The target was a winged helix-turn-helix transcriptional regulator from Actinomycetota.

Target sequence: MDSFLNLPSPDYDADDILVVSDSEQLRALADDARRRIVAILRERAATTTELAEAVGLAKGTVAHHLKVLEGAGLVKVVRTRRVRALTESFYGRVARLFVIKSTDDYSNMRIRLSPADAAAFQRRLDRLARDVQAAAVLKGEEYEFMATLYPTGDFT

Starting minibinder: MKKLEVFVFDEDGKLLAIATFIVNDKNKVVYEKVKILKKYKKIIKNSKELYEGGDLFYPKKEIEL

Predicted structure:
Amino acid sequence: MDSFLNLPSPDYDADDILVVSDSEQLRALADDARRRIVAILRERAATTTELAEAVGLAKGTVAHHLKVLEGAGLVKVVRTRRVRALTESFYGRVARLFVIKSTDDYSNMRIRLSPADAAAFQRRLDRLARDVQAAAVLKGEEYEFMATLYPTGDFT
Amino acid sequence: MKKLEVFVFDEDGKLLAIATFIVNDKNKVVYEKVKILKKYKKIIKNSKELYEGGDLFYPKKEIEL
């Protein structure tokens, strides 16, 4: 069956969506280099050498990142090519989109607010976001911060 | 089959859109609908532009169908 996902298909077979919830998978995606690698693979299969050139890292470093991603079940070898006495592996993603489920709780609240209270709460959220940004440090654990208050009818 | 609703955020943590997918047992999308916040509709024309912006997709709701 053809996919209805509005994204160009890569030059290899993959699922359309993987919901990423396993702690090993989440840790594998919590690295800037590995995120860049999977972004490249969204559109095409690539070798270690091609990825190293694209992300500006040593081949050995990229090979390590690919092992981490493969061990987490996020990338796979999708084809191979013989080059003289060597075999080159082309890596691809197991899915075209990763949906990051960093918690088991998807709960959100649906609530009616006066326009004045909604505006006041939005200003408090904006202040909190600025405070979080201002507390950023160069070394430490990476966190994702996501918060929104929106009218449910404000969409196209 | 399952229905998956997701939040789509930009790199600054701002909500851009809510996407709805129905995914079959072979992990293929058989239905896609994207609702983009009105303030972004001049900037984001379609779901393709949204998906090409990154992997910032967070579950809003999952429903088994």
């Amino acid at each position: 069956m053809d996919s209805f996902l509005n994204l160009p298909s890569p030059d290899y077979d993959a699922d359309d969506i993987l919901v990423v919830s396993d702690s090993e998978q989440l840790r594998a995606l919590a690295d800037d280099a590995r995120r860049r690698i999977v972004a490249i693979l969204r559109e095409r299969a690539a070798t270690t050498t091609e990825l190293a050139e694209a992300v500006g890292l040593a081949k050995g470093t990229v090979a390590h990142h690919l092992k981490v991603l493969e061990g987490a079940g996020l990338v796979k070898v999708v084809r191979t090519r013989r080059v003289r006495a060597l075999t080159e592996s082309f890596y691809g993603r197991v899915a075209r989109l990763f949906v990051i489920k960093s918690t088991d709780d998807y709960s959100n609240m649906r609530i009616r607010l006066s326009p004045a209270d909604a505006a006041a709460f939005q200003r408090r959220l904006d202040r909190l976001a600025r405070d979080v940004q201002a507390a950023a440090v160069l070394k430490g654990e990476e966190y994702e911060f996501m918060a929104t208050l929106y009218p449910t009818g404000d969409f196209t | 089959m399952k229905k998956l609703e997701v939040f789509v955020f930009d790199e600054d943590g701002k909500l851009l859109a809510i996407a709805t997918f129905i995914v079959n047992d072979k992990n293929k999308v058989v239905y896609e609908k994207v609702k983009i916040l009105k303030k972004y509709k001049k900037i984001i024309k379609n779901s393709k532009e949204l998906y090409e912006g990154g992997d910032l997709f967070y579950p809003k709701k999952e429903i088994e169908l």

Nothing was measured in the lab: all structures and effects on binding are computed predictions.

## Variant 1: L4G+L15N+Y51F

In the starting binder, the first parent, L4 lay against target I17 and V19, L15 against T148 and Y150, and Y51 against L5, N6, L7 and L97. The modelled interaction got far weaker, and the swaps were dropped. The variant could not be placed reliably on the target. Losing two hydrophobic leucines is a plausible cause, though no swap was tested alone.

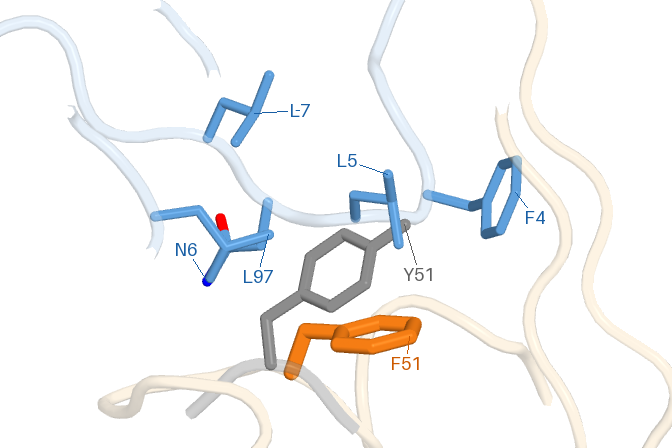
Binder Y51F near target F4, L5, N6, L7 and L97, with the old side chain gray, the new one orange and target residues blue. Each close-up shows one of several predicted models, with close polar atoms joined by dashes; a bond that most other predictions lack is treated as absent in the text.

## Variant 2: P59L

P59, in the binder's fourth strand, touched target V99, I100, K101 and Y106. The modelled interface improved greatly, making this the parent. L59 kept the packing with V99 and K101 and formed a backbone hydrogen bond with I100. Leucine has the backbone NH that proline lacks, which probably let the strand pair better with the target's.

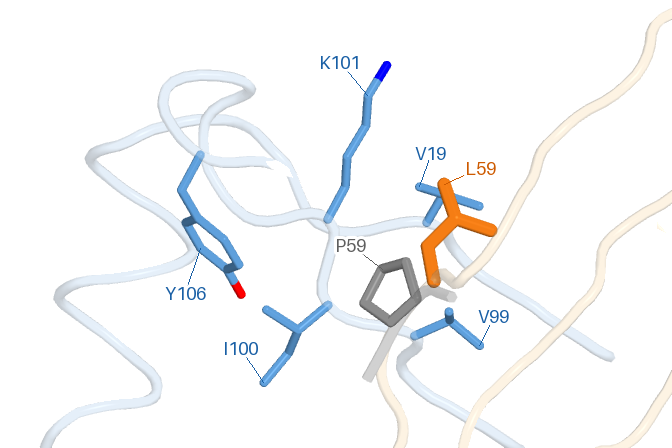
Binder P59L beside target V19, V99, I100, K101 and Y106.

## Variant 3: L4H+F21L+Y51F

Binder L4 contacted target I17 and V19, F21 contacted F4, I17 and L97, and Y51 contacted F4, L7 and L97. Predicted binding hardly changed, so the parent stayed. H4 retained I17, L21 met F4, L5 and I17, and F51 met L5. This patch seemed able to repack, suggesting that Y51F was not the main problem in variant 1.

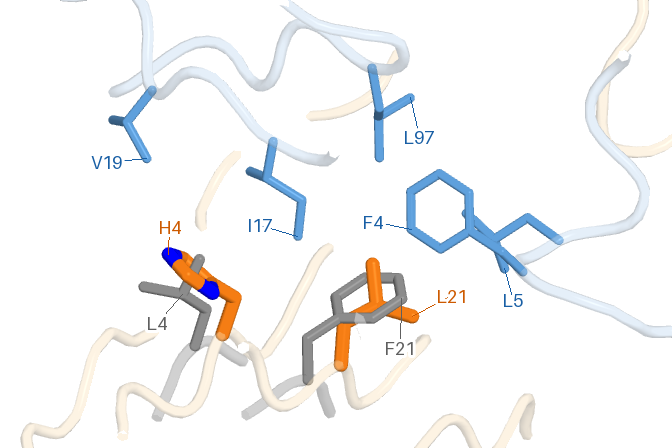
Binder F21L and L4H among target F4, L5, I17, V19 and L97.

## Variant 4: F9L+K28R

F9, in the binder's first strand, rested on target M146 and T148, while loop residue K28 hydrogen-bonded to the backbone of target A14. The modelled interaction was about as strong as before, and neither swap was kept. R28 added a salt bridge to target D16 and L9 lost T148. These changes may have cancelled, or both may have mattered little.

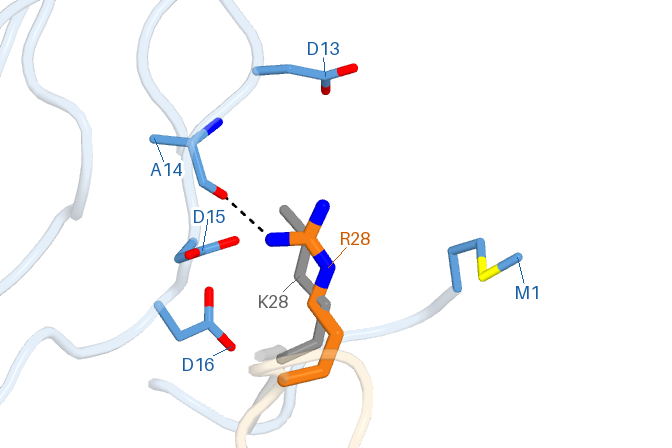
Binder K28R near target D13, A14, D15 and D16.

## Variant 5: V23W+K41Y+S47I

Binder V23 grazed target I17, K41 touched T156, and S47, in the second helix, touched S3 and hydrogen-bonded to the D2 backbone. The combination was expected to hurt and was discarded. W23 reached I17 and V19, Y41 stayed on T156, and I47 met D2, S3 and F4. The added packing perhaps failed to repay the lost hydrogen bonds to target D2 and A14.

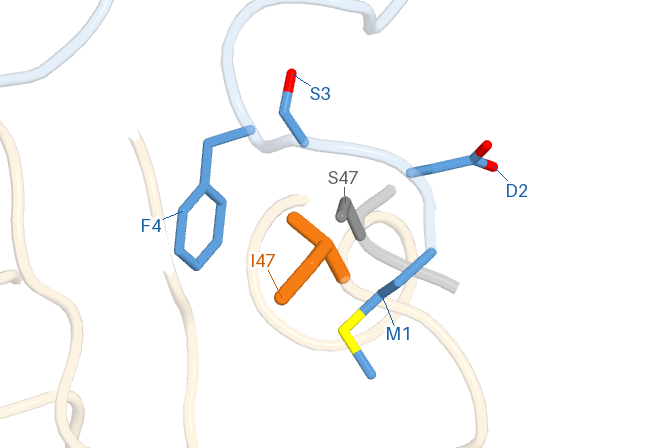
Binder S47I with target M1, D2, S3 and F4.

## Variant 6: I18V+N46I+Y51M

Binder I18 sat against target Y150 and F155, N46 brushed M1 and D2, and Y51 lay on F4, L7 and L97. The modelled interface neither improved nor deteriorated, and the parent remained. V18 held only F155, I46 had no stable contact, and M51 just reached target R42. The binder apparently depended little on the packing of Y51.

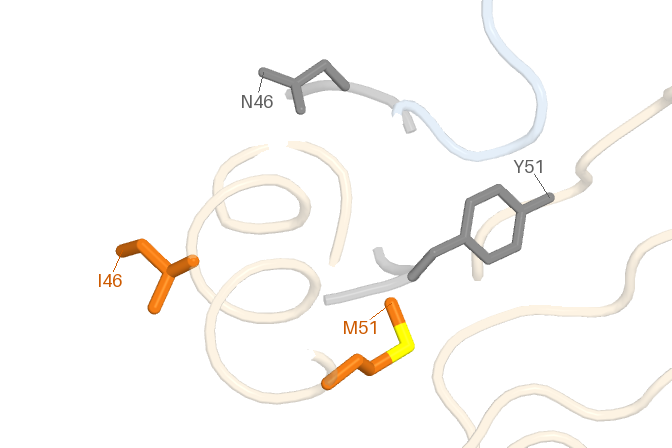
Binder Y51M and N46I, with the old binder overlaid on the new pose and no target residue near enough to draw.

## Variant 7: L37H+G54A+Y58I

In the binder's loops, L37 touched target D154 and F155, and G54 had no lasting contact. Fourth-strand Y58 lay on target I100 and M146 and hydrogen-bonded to E144. The modelled interaction got stronger, and all three swaps entered the parent. H37 and I58 kept the old packing partners, the E144 bond disappeared, and A54 stayed unengaged. Elsewhere, binder V29 regained a backbone hydrogen bond with target F4. The contacts did not clearly explain the gain or single out a swap.

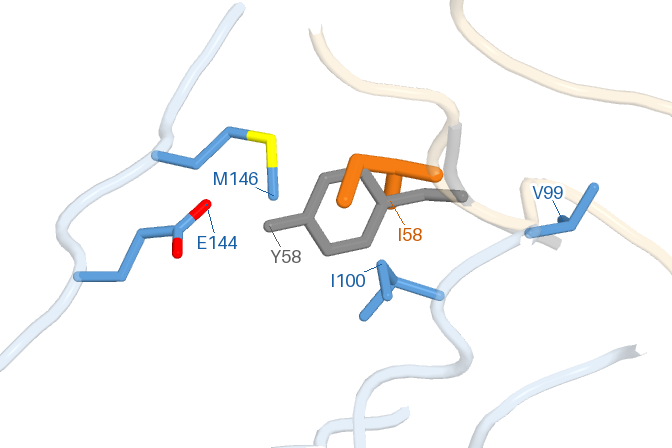
Binder Y58I next to target V99, I100, E144 and M146.

## Variant 8: F7Y

F7, in the binder's first strand, leaned on target Y150. The swap was expected to make little difference and was not kept. Y7 made the same contact, so the ring probably did the work without help from the hydroxyl.

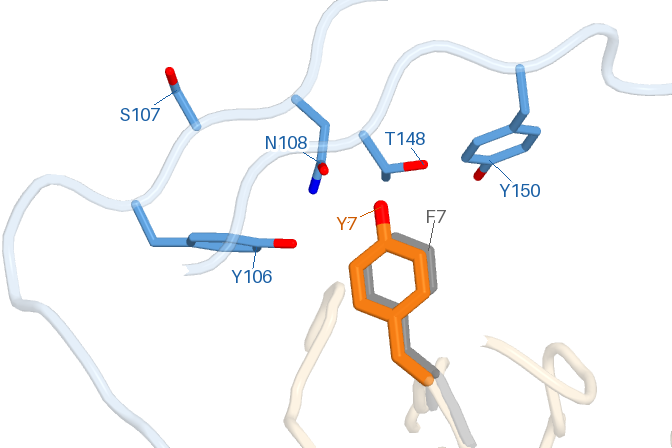
Binder F7Y near target Y106, N108, T148 and Y150.

## Variant 9: L16I+F57A+L59V

Binder L16 skimmed target F155. In the fourth strand, F57 covered target L97 and V99, L59 covered V99 and K101, and both made backbone hydrogen bonds with I100. The modelled interface deteriorated sharply, leaving the parent in place. The I100 bonds survived and I16 still skimmed F155, but A57 lost L97 and V59 traded K101 for V19. Removing the large ring at 57 was the likeliest cause, though it was not isolated.

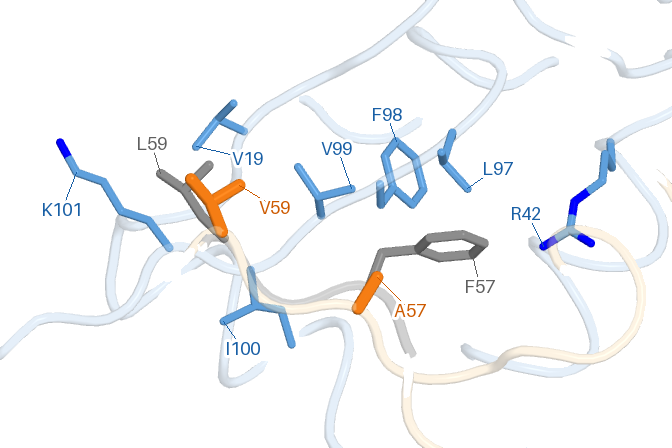
Binder L59V and F57A with target V19, R42, L97, V99, I100 and K101.

## Variant 10: E11F+E52K

Neither E11, in a binder loop, nor E52, in the second helix, touched the target consistently. The pair was expected to help and was carried into the parent. F11 settled against target R36, K52 lightly met E43, and binder A54 and L56 gained contacts with target R42 and R35, respectively. Removing two negative charges near this arginine-bearing helix is not an obvious gain, so the added packing may explain it, but the swaps were not separated.

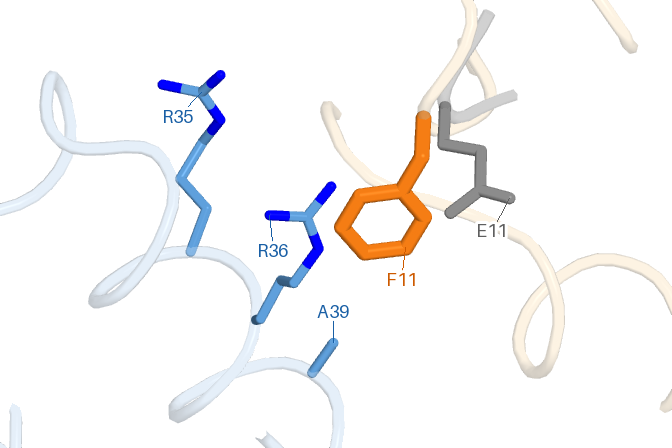
Binder E11F beside target R35, R36 and A39.

## Variant 11: Y31D+K52L+F57R

Binder Y31 and K52 only grazed target F4 and E43, respectively, whereas F57 lay against R42, L97 and V99 and bonded to the I100 backbone. The modelled interaction became much weaker, and the parent was retained. D31 lost contact and L52 remained marginal. R57 gave up the packing and the backbone bond. As in variant 9, losing F57 was the main suspect, here with a charge placed by a hydrophobic patch and target R42.

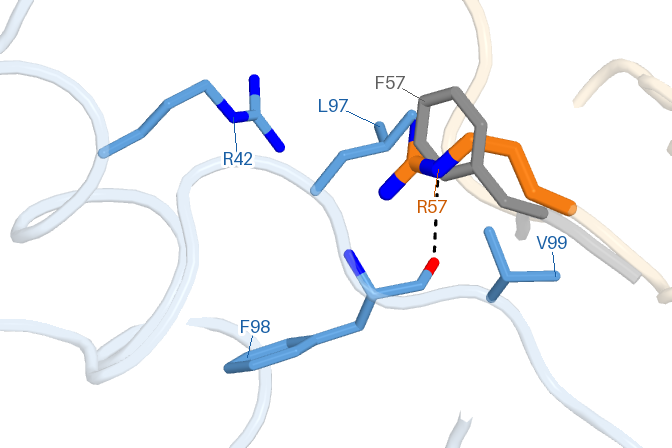
Binder F57R near target R42, L97, F98 and V99.

## Variant 12: H37L+I58Y+L59P

These swaps restored three starting residues. Binder H37 touched target F155 and now hydrogen-bonded to D154, I58 touched I100 and M146, and L59 touched V99 and K101 and bonded to the I100 backbone. The reversal was expected to hurt badly and was rejected. Y58 recovered its bond to E144, but L37 and P59 lost their hydrogen bonds. Given variant 2, proline probably accounted for much of the damage.

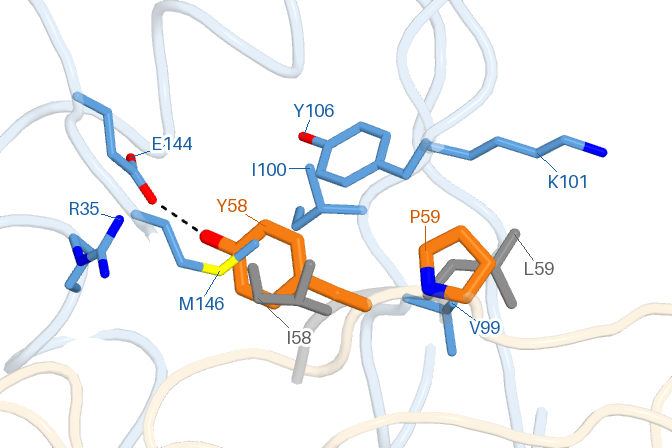
Binder L59P and I58Y among target V99, I100, K101, E144 and M146.

## Variant 13: E32Y

E32, in the binder's third strand, rested on target N6 and hydrogen-bonded to its backbone. The modelled interface deteriorated, so glutamate stayed. Y32 lay on S3 and F4 instead, and binder N27 and V29 lost their backbone pairing with target D16 and F4. The bulky ring may have displaced the target's N-terminal segment.

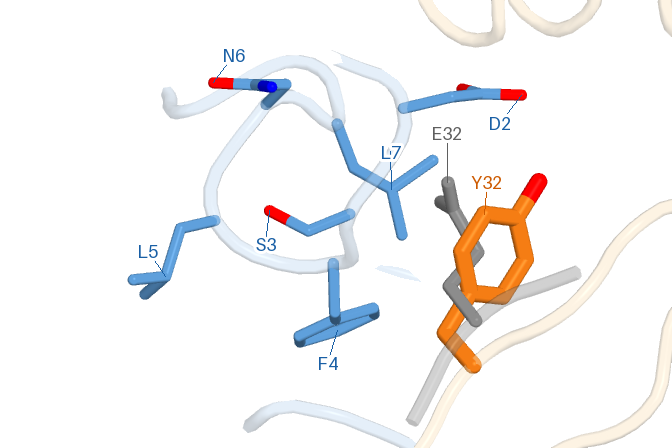
Binder E32Y alongside target S3, F4, L5 and N6.

## Variant 14: D55W

D55, in the binder's fourth strand, lay against target R35 and formed a salt bridge with it. With tryptophan the modelled interaction got weaker, and the swap was dropped. W55 still touched R35 but could not pair with its charge, and neighbouring L56 and F57 lost contacts with target R35 and R42. Charge seemed more useful here than bulk.

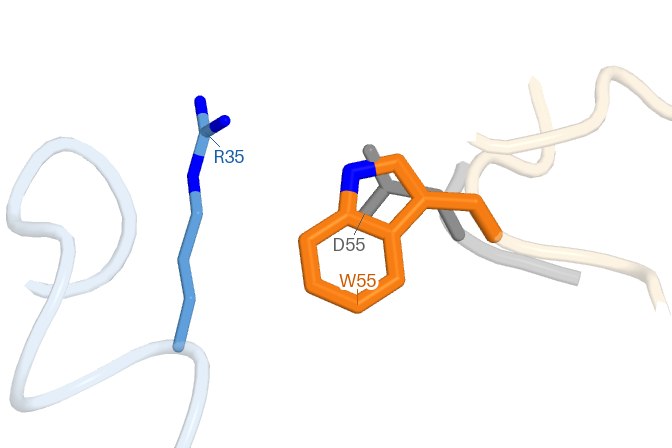
Binder D55W with target R35.

## Variant 15: L16I+V30I+K60E

Binder L16 brushed target F155, and V30 brushed M1 and F4. K60 hydrogen-bonded through its backbone to target N108 and sat near the like-charged R110. Predicted binding stayed about level, and the parent stood. Both isoleucines remained peripheral. E60 scarcely reached N108 or R110 and formed no salt bridge, which may be why reversing the charge brought no evident benefit.

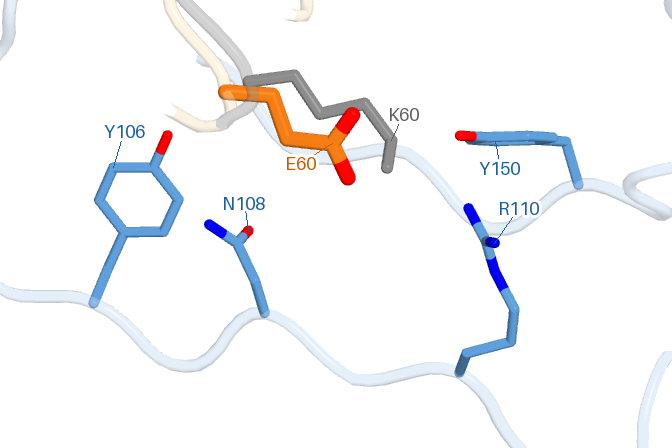
Binder K60E near target Y106, N108, R110 and Y150.

## Variant 16: I18M

I18, in the binder's second strand, contacted target Y150 and F155. The swap was expected to be neutral and was not adopted. M18 kept only F155, like valine in variant 6, suggesting that this position's contact with Y150 was dispensable.

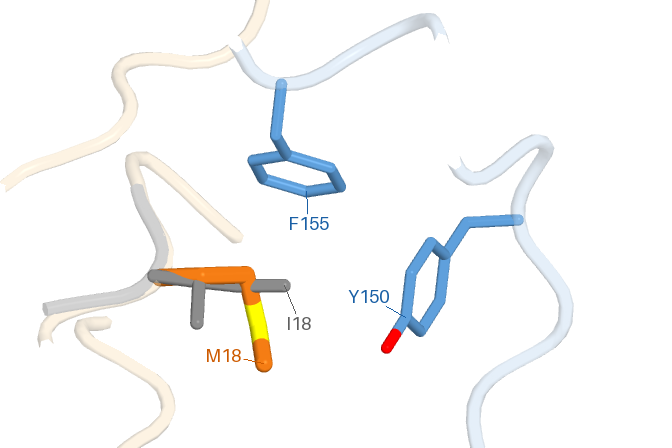
Binder I18M beside target Y150 and F155.

## Final design and target preferences

The best design was variant 10, carrying E11F+L37H+E52K+G54A+Y58I+P59L. Its modelled interaction was far stronger than the starting binder's, and its interface was predicted with confidence.

Final sequence: MKKLEVFVFDFDGKLLAIATFIVNDKNKVVYEKVKIHKKYKKIIKNSKELYKGADLFILKKEIEL

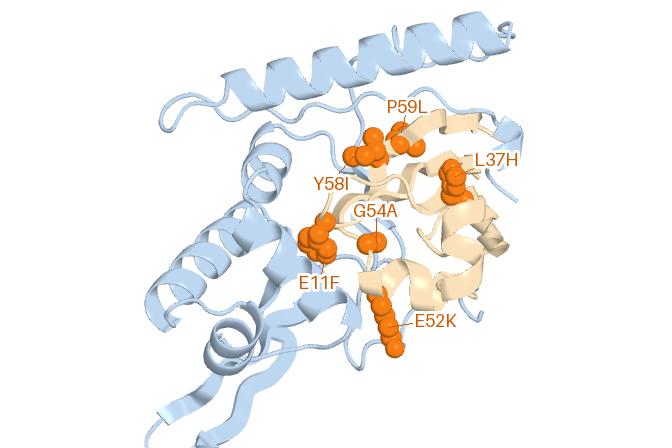
The final complex, with the target pale blue, the binder pale orange and side chains that differ from the start as orange spheres.

The predictions favored, above all, a fourth binder strand paired with the backbone of target I100, with a large hydrophobic ring at 57 over target L97 and V99 and leucine at 59. They also favored aspartate at 55 for target R35 and glutamate at 32 for target N6. Binder F11 against target R36, H37 against D154 and I58 against I100 and M146 belonged to favorable combinations, although their individual worth was unresolved. Binder positions 7, 9, 18, 21 and 51 tolerated the other aromatic or hydrophobic side chains tried in the neutral variants.

The predictions argued against proline at 59 and bulky aromatics at 32 or 55. Less certainly, because the swaps came in groups, they disfavored a small or charged residue at 57 and stripping the hydrophobic side chains from 4 and 15 together.